Biochemist: The target is a Lon proteolytic domain-containing protein from Chlorellaceae, possibly just one domain of it: MPAGGVPKDGPSAGVTLAVALVSLFTGRCVRADTALTGELTLRGLVLPVGGVKEKVLAAKAAGMRQVILPSRNLKDVEMELTEEEKMGIILTPAERLDQVLRAAFDPPIGLIPAEVGYPVARL

The starting binder is a nanobody: EVQLVESGGGLVQAGGSLRLFCAASGFTLSDYAVAWLRQAPGKRREWVALIDTDGYTDYADSVKDRFTISRDNAKNTVSLQMNSLKPEDTAIYFCARYSPGTGQLWGQGTQVTVSS

The two are predicted to dock like this:
Amino acid sequence: MPAGGVPKDGPSAGVTLAVALVSLFTGRCVRADTALTGELTLRGLVLPVGGVKEKVLAAKAAGMRQVILPSRNLKDVEMELTEEEKMGIILTPAERLDQVLRAAFDPPIGLIPAEVGYPVARL
Amino acid sequence: EVQLVESGGGLVQAGGSLRLFCAASGFTLSDYAVAWLRQAPGKRREWVALIDTDGYTDYADSVKDRFTISRDNAKNTVSLQMNSLKPEDTAIYFCARYSPGTGQLWGQGTQVTVSS
Repeated sequence: MPAGGVPKDGPSAGVTLAVALVSLFTGRCVRADTALTGELTLRGLVLPVGGVKEKVLAAKAAGMRQVILPSRNLKDVEMELTEEEKMGIILTPAERLDQVLRAAFDPPIGLIPAEVGYPVARL
Repeated sequence: EVQLVESGGGLVQAGGSLRLFCAASGFTLSDYAVAWLRQAPGKRREWVALIDTDGYTDYADSVKDRFTISRDNAKNTVSLQMNSLKPEDTAIYFCARYSPGTGQLWGQGTQVTVSS
């Protein structure tokens, strides 16, 4: 999330893209009932995003059962959504990419220290 | 069985303090983000405080600087220290665990009553 007034396109792009790459790389599908939002740092930390109420409501309207969201956005969801609006959707907070991967795939994917340089052969 | 039990509520005079505890059994509480919420009679439930798995904490504006959430991993608990209590803090206080894929696990709540 940039300081200095230049907004990033789509606040959920970082986590969603990372999970899509892991899905492609491992050949495993993301849980069909799960929506994702958040930005990632180079260290794999999940950063808060704007518009999280709208994203949760959109996921719910799309029939999703779970939203994986930044832990630092839980305050926003709890302050902005009513209990009725939260019904039927599981809020799954994440601080790091490994937590996202664990929640986004069934069975869970955990990050293992990479065998350097050969991800296709090691997956 | 997996459960959360709140304790430490009671009657206190305005300006006083209470410490609430949320004790987990059947699982390791430090593996989960935990929140305190409260519900006053005739009002909707409102969020009070959060502690995540890495120790990040956050608070509702109405309690900021008066309440402190913390973990005691050795006792498998989360606590809420409530200072400078006001009558508007009167509510049933619940702790909740955020569980990936399965939703929130709630305790039964503990009553806090602040008299003027």

Where do they meet?

Structural biologist: Every structure and outcome here comes from computation, with nothing measured at the bench. Numbering runs sequentially along each chain, without an antibody scheme. The binder's CDR2 lies against target Arg72, Leu74, Lys75, Glu95, Arg96 and Gln99. CDR3 reaches target Gln66, Leu74, Glu78, Thr92 and Pro93, while framework Trp47 rests on the target helix bearing Lys75, Glu78 and Met79. Each round mutates the best design so far, the template.

Biochemist: Binder Leu50, in CDR2, rests against target Leu74. Does the Leu50 to Gln variant outperform the template at binding?

Structural biologist: Yes, it is predicted to, and it becomes the template. Gln50 keeps that contact and hydrogen bonds to the backbone and side chain of target Ser71. Its amide probably satisfies polar groups that leucine cannot.

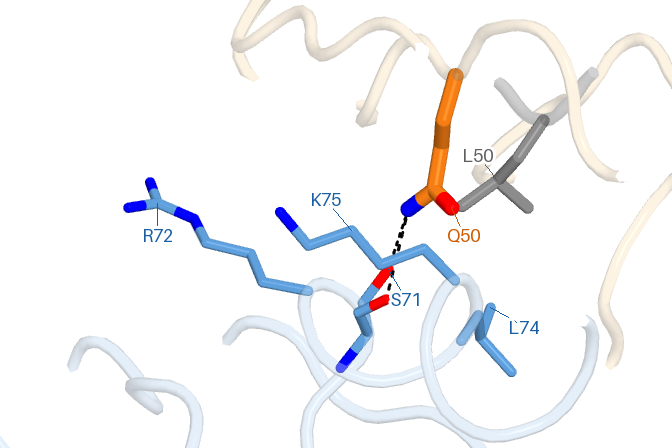
Binder Leu50 to Gln, with the old side chain gray, the new one orange, and target Ser71, Arg72, Leu74 and Lys75 blue. The close-ups each come from a single predicted structure, whose polar contacts are dashed; only those that persist from model to model count as bonds in the text.

Biochemist: Binder Thr53 hydrogen bonds to target Glu95 and Arg96, and binder Gly103 grazes target Ile90. Would Thr53 to Lys with Gly103 to Val make binding worse or better?

Structural biologist: Far worse, by prediction. No reliable pose emerges, so contacts cannot explain the loss, and neither mutation can be blamed alone.

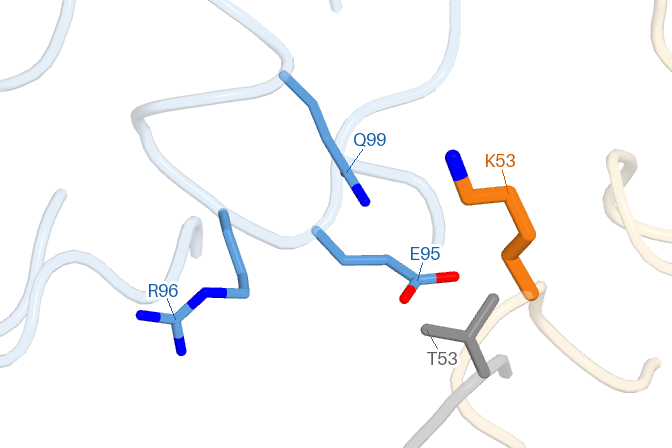
Binder Thr53 to Lys, with target Glu95, Arg96 and Gln99.

Biochemist: Consider Tyr98 to Arg in CDR3, where the ring lies against target Leu74 and Pro93. Does it raise, lower or preserve binding?

Structural biologist: It lowers predicted binding. Arg98 keeps target Leu74 and forms a salt bridge with Glu78, but leaves Pro93, while binder Leu37 and Trp47 lose their packing against Glu78. The charge pair apparently fails to repay those losses.

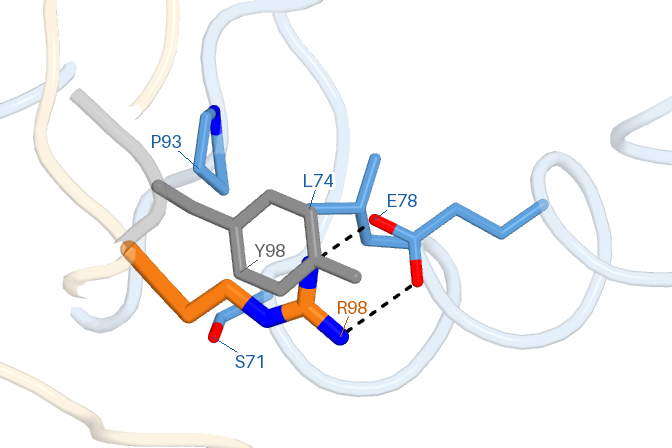
Binder Tyr98 to Arg, with target Leu74, Glu78 and Pro93.

Biochemist: Binder Thr53 also packs against target Glu95. Would the Thr53 to Ser variant outcompete the template?

Structural biologist: No, it is expected to lose. Serine keeps the hydrogen bonds to target Glu95 but loses the packing and the bond to Arg96. Threonine's extra methyl group probably helps seat this residue.

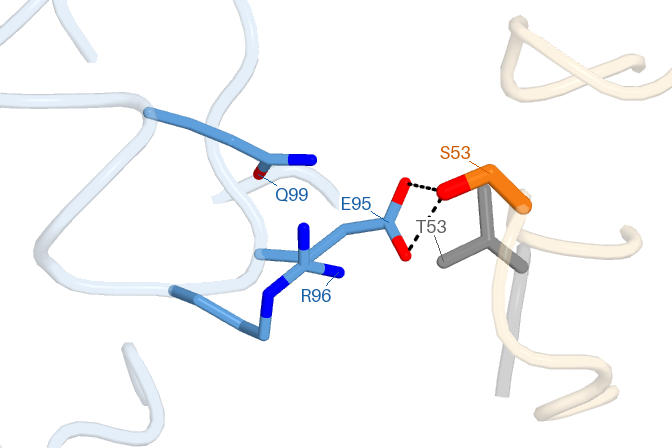
Binder Thr53 to Ser, with target Glu95, Arg96 and Gln99.

Biochemist: Binder Ala33, in CDR1, only brushes target Ser71 and Glu95. Should I expect Ala33 to Lys to boost binding?

Structural biologist: No, expect a decline. Lys33 hydrogen bonds to target Ser71 and lies against Leu74 and Pro93, but binder Gln50 loses its bond to the Ser71 side chain, and CDR3 loses contacts with target Thr92. The long lysine may crowd its neighbours.

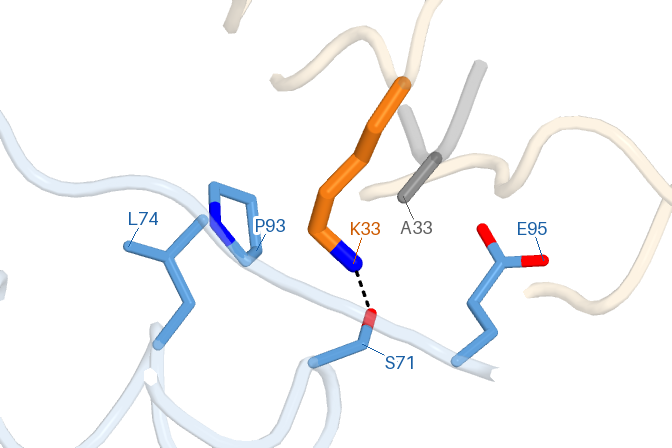
Binder Ala33 to Lys, with target Ser71, Leu74, Pro93 and Glu95.

Biochemist: Now pair Ala33 to Val, near target Ser71 and Glu95, with Tyr98 to Ser, at target Leu74 and Pro93. Does that outperform the template?

Structural biologist: No, it is predicted to underperform badly. Val33 meets target Glu95 and Ser98 retains Pro93, but position 98 leaves Leu74, and binder Gln50 again loses a bond to Ser71. Either mutation, or both, could be responsible.

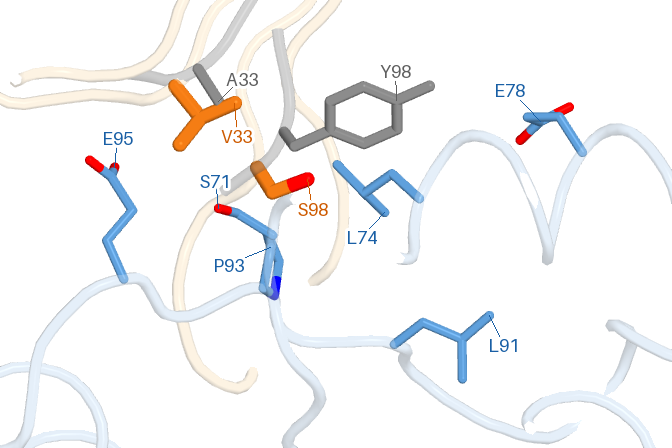
Binder Ala33 to Val and Tyr98 to Ser, with target Ser71, Leu74, Pro93 and Glu95.

Biochemist: Would Tyr98 to Gly, removing the side chain that covers target Leu74 and Pro93, make binding worse or better?

Structural biologist: Neither, as modelled, and the template keeps tyrosine. Gly98 hardly reaches Pro93, but the backbones of binder Asp31 and Ala33 gain hydrogen bonds to target Arg96 and Glu95, respectively. These may offset contacts lost here and at target Ser71 and Thr92.

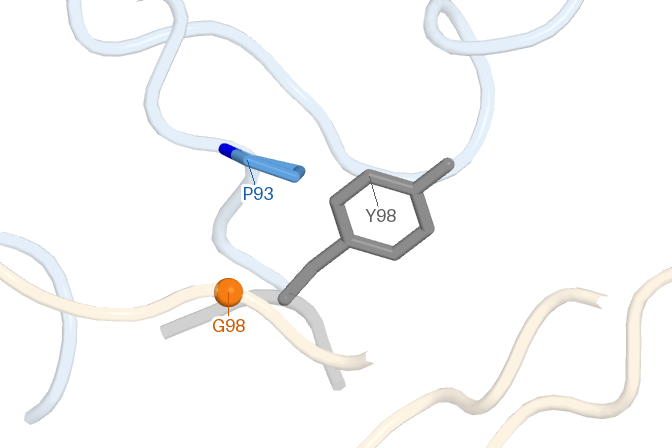
Binder Tyr98 to Gly, with target Pro93 and the old binder laid onto the new pose.

Biochemist: Consider Gly101 to Tyr in CDR3, where the backbone hydrogen bonds to target Thr92. Does it raise, lower or preserve binding?

Structural biologist: It raises predicted binding, so Tyr101 joins Gln50 in the template. The tyrosine packs against target Arg31 and Gln66, hydrogen bonds to Arg31, and bonds through its backbone to Gln66. A broad ring with a polar tip probably suits these long polar side chains.

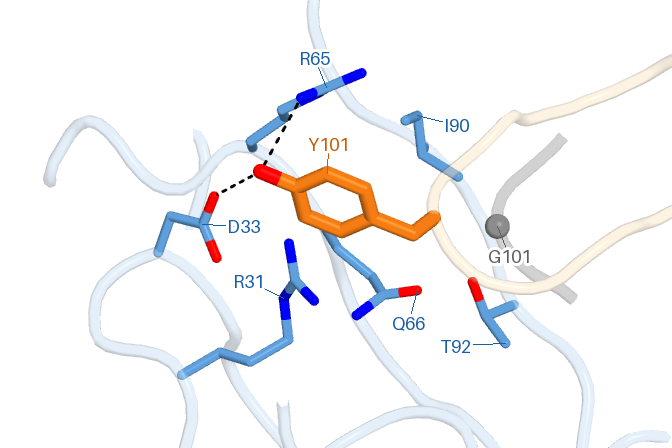
Binder Gly101 to Tyr, with target Arg31, Gln66 and Thr92.

Biochemist: Binder Pro100 now sits against target Thr92 and Ala103. Would the Pro100 to Asn variant outcompete the template?

Structural biologist: No, the prediction is that it loses. Asn100 only skims target Gln66 and Thr92, and binder Tyr101 loses its backbone bond to Gln66. Proline likely supplies both packing and a restraint on the loop.

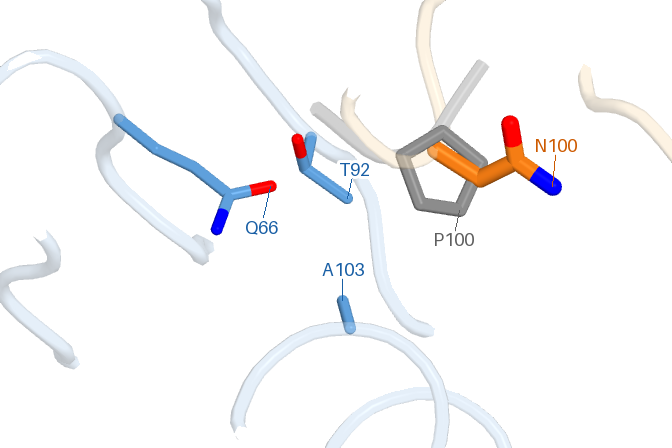
Binder Pro100 to Asn, with target Gln66, Thr92 and Ala103.

Biochemist: Binder Thr53 now bonds to target Glu95 and Gln99, and binder Tyr101 to target Arg31 and Gln66. Should I expect a boost from Thr53 to Lys with Tyr101 to Lys?

Structural biologist: No, expect a steep decline. The binder cannot be placed with confidence. Lysine near target Arg31 might be repelled, but that is conjecture, and the mutations' effects cannot be separated.

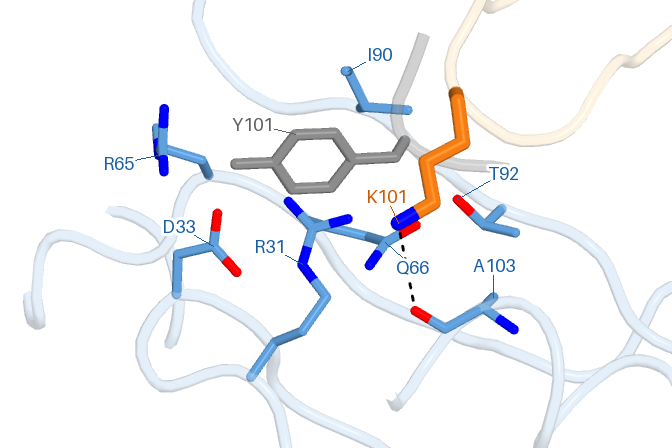
Binder Tyr101 to Lys, with target Arg31, Gln66 and Ala103.

Biochemist: Binder Gln50 bonds to target Ser71 and touches Leu74. Does the Gln50 to Arg variant outperform the template?

Structural biologist: No, its computed binding is far weaker. There is no trustworthy pose to explain why, though arginine may be too long or too charged for a space that accepts leucine and glutamine.

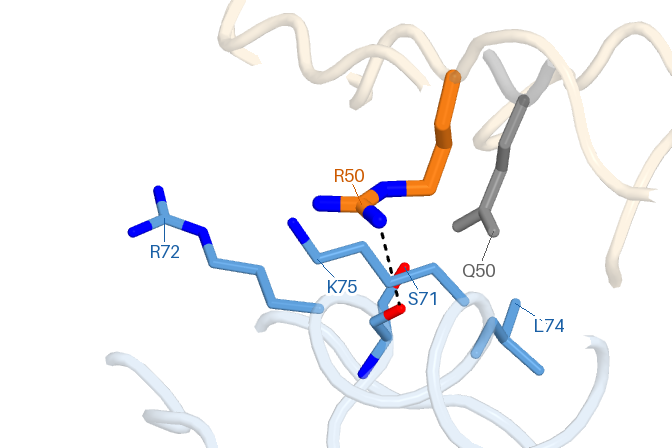
Binder Gln50 to Arg, with target Ser71, Arg72, Leu74 and Lys75.

Biochemist: Binder Thr53 engages target Glu95 and Gln99, while binder Asp54 makes a backbone bond to Glu95 despite their like charges. Would Thr53 to Ile with Asp54 to Asn be worse or better?

Structural biologist: Much worse in the prediction, with no dependable pose. Isoleucine lacks threonine's hydroxyl, which could matter, but this round cannot apportion the loss.

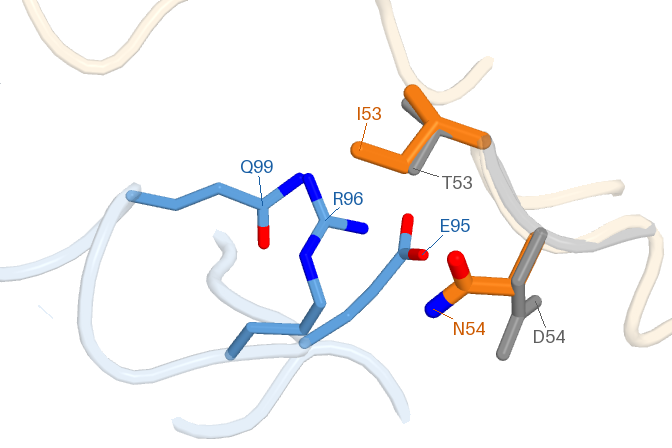
Binder Thr53 to Ile and Asp54 to Asn, laid onto the earlier design's pose, with target Glu95, Arg96 and Gln99.

Biochemist: Consider Asp54 to Asn alone, beside that same target Glu95. Does it raise, lower or preserve binding?

Structural biologist: It lowers modelled binding, though less than the pair does. Asn54 loses the backbone bond and merely grazes target Leu45, Arg72 and Glu95, while binder Tyr101 stops packing against target Gln66. Removing the charge is apparently insufficient.

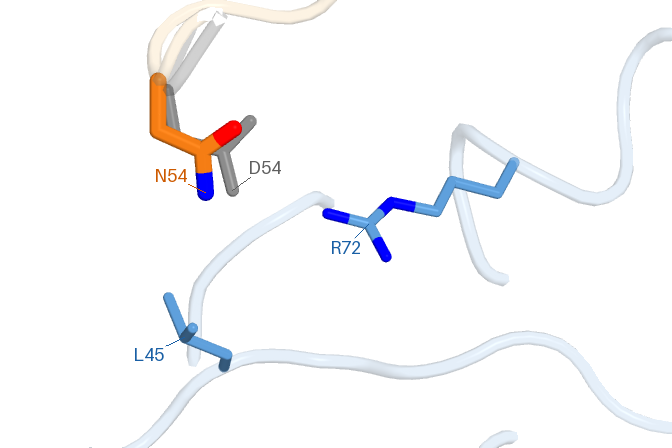
Binder Asp54 to Asn, with target Leu45 and Arg72 and the old binder laid onto the new pose.

Biochemist: Binder Asp58 forms a salt bridge with target Lys75, and binder Pro100 rests on target Thr92 and Ala103. Would Asp58 to Pro with Pro100 to Ile outcompete the template?

Structural biologist: No, it is expected to lose heavily, and its placement is too uncertain to read contacts. Proline cannot make that salt bridge, and isoleucine may loosen CDR3, but neither effect is isolated.

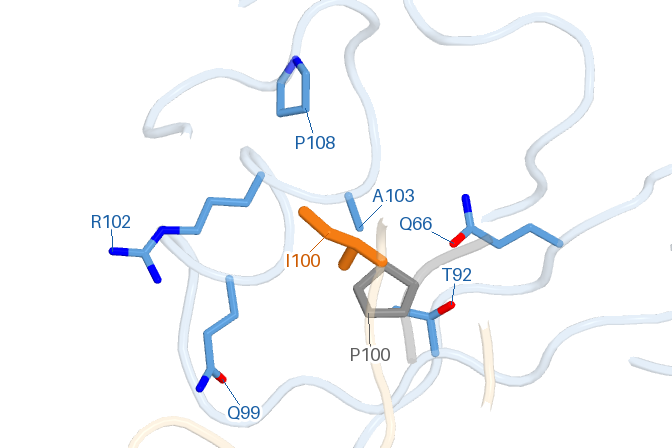
Binder Pro100 to Ile, with target Gln66, Thr92, Gln99 and Ala103.

Biochemist: Back at binder Thr53, bonded to target Glu95 and Gln99, should I expect Thr53 to Tyr to boost binding?

Structural biologist: No, expect a large drop. Tyr53 leans on target Gln99, but threonine's hydrogen bonds vanish, as does the backbone bond from binder Asp54 to Glu95. The ring is probably too bulky to let the loop approach closely.

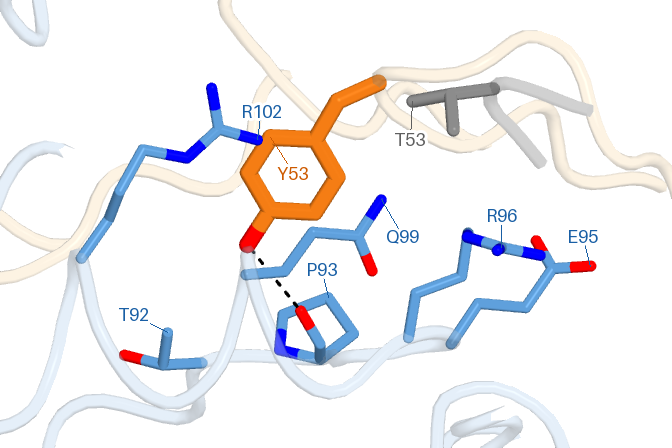
Binder Thr53 to Tyr, with target Glu95, Arg96 and Gln99.

Biochemist: In this template, binder Tyr98 covers target Leu74 and Pro93 and hydrogen bonds to Glu78. Does Tyr98 to Met outperform it?

Structural biologist: No, it is predicted to fall far behind. Met98 keeps only Leu74, and the pose shifts, costing CDR2 contacts with target Ser71, Leu74 and Gln99. Since glycine is tolerated in an earlier template, an ill-fitting replacement may matter more than the missing ring.

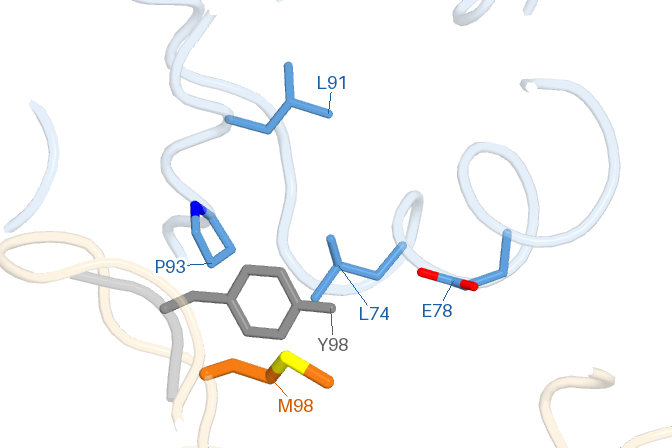
Binder Tyr98 to Met, with target Leu74, Glu78, Leu91 and Pro93.

Biochemist: Binder Asp54 has its backbone bond to target Glu95, and binder Ser99 scarcely meets target Ile90 and Thr92. Would Asp54 to Ser with Ser99 to Ala make binding worse or better?

Structural biologist: Better, by prediction, and both enter the template. Ser54 keeps the backbone bond and replaces the like charge with a side-chain hydrogen bond to Glu95, though binder Thr53 loses its packing there. Ala99 remains peripheral. The contacts point toward Ser54, but neither mutation is tested alone.

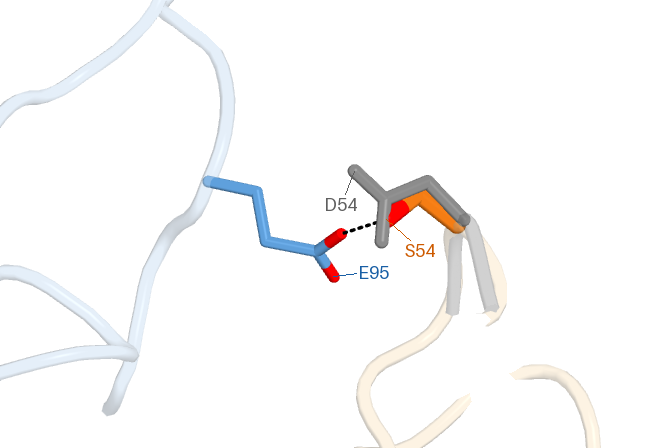
Binder Asp54 to Ser, with target Glu95.

Biochemist: Which design comes out best overall?

Structural biologist: The one carrying Leu50 to Gln, Asp54 to Ser, Ser99 to Ala and Gly101 to Tyr. Its interface is confidently modelled, and its predicted binding is far better than the starting design's: EVQLVESGGGLVQAGGSLRLFCAASGFTLSDYAVAWLRQAPGKRREWVAQIDTSGYTDYADSVKDRFTISRDNAKNTVSLQMNSLKPEDTAIYFCARYAPYTGQLWGQGTQVTVSS

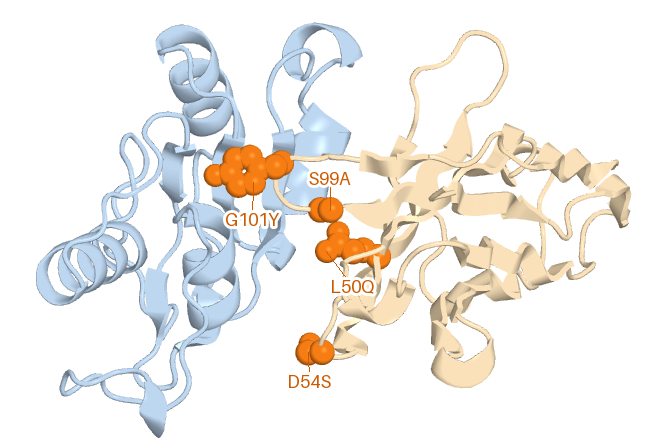
The whole final complex, with the target pale blue, the binder pale orange and the side chains that differ from the start as orange spheres.

Biochemist: So what does this target want from a binder?

Structural biologist: In CDR2, the predictions favor neutral hydrogen bonding groups of the proper size: Gln50 for target Ser71 and Leu74, Thr53 for target Glu95 and Gln99, and Ser54, seen only alongside Ala99, for Glu95. In CDR3 they favor rings: Pro100 against target Thr92 and Ala103, and Tyr101 against target Arg31, Gln66 and Ala103. Binder Tyr98 suits target Leu74, Glu78 and Pro93, although glycine fares about as well with rearranged contacts. Binder Trp47 on the target helix, Tyr56 on target Arg72 and Asp58 paired with target Lys75 also line the interface, though none is mutated alone.

The predictions disfavor long positive side chains at binder positions 33, 50 and 98, methionine at 98, serine or tyrosine at 53, and asparagine at 54 or 100. A new salt bridge or hydrogen bond has to be weighed against the contacts it displaces.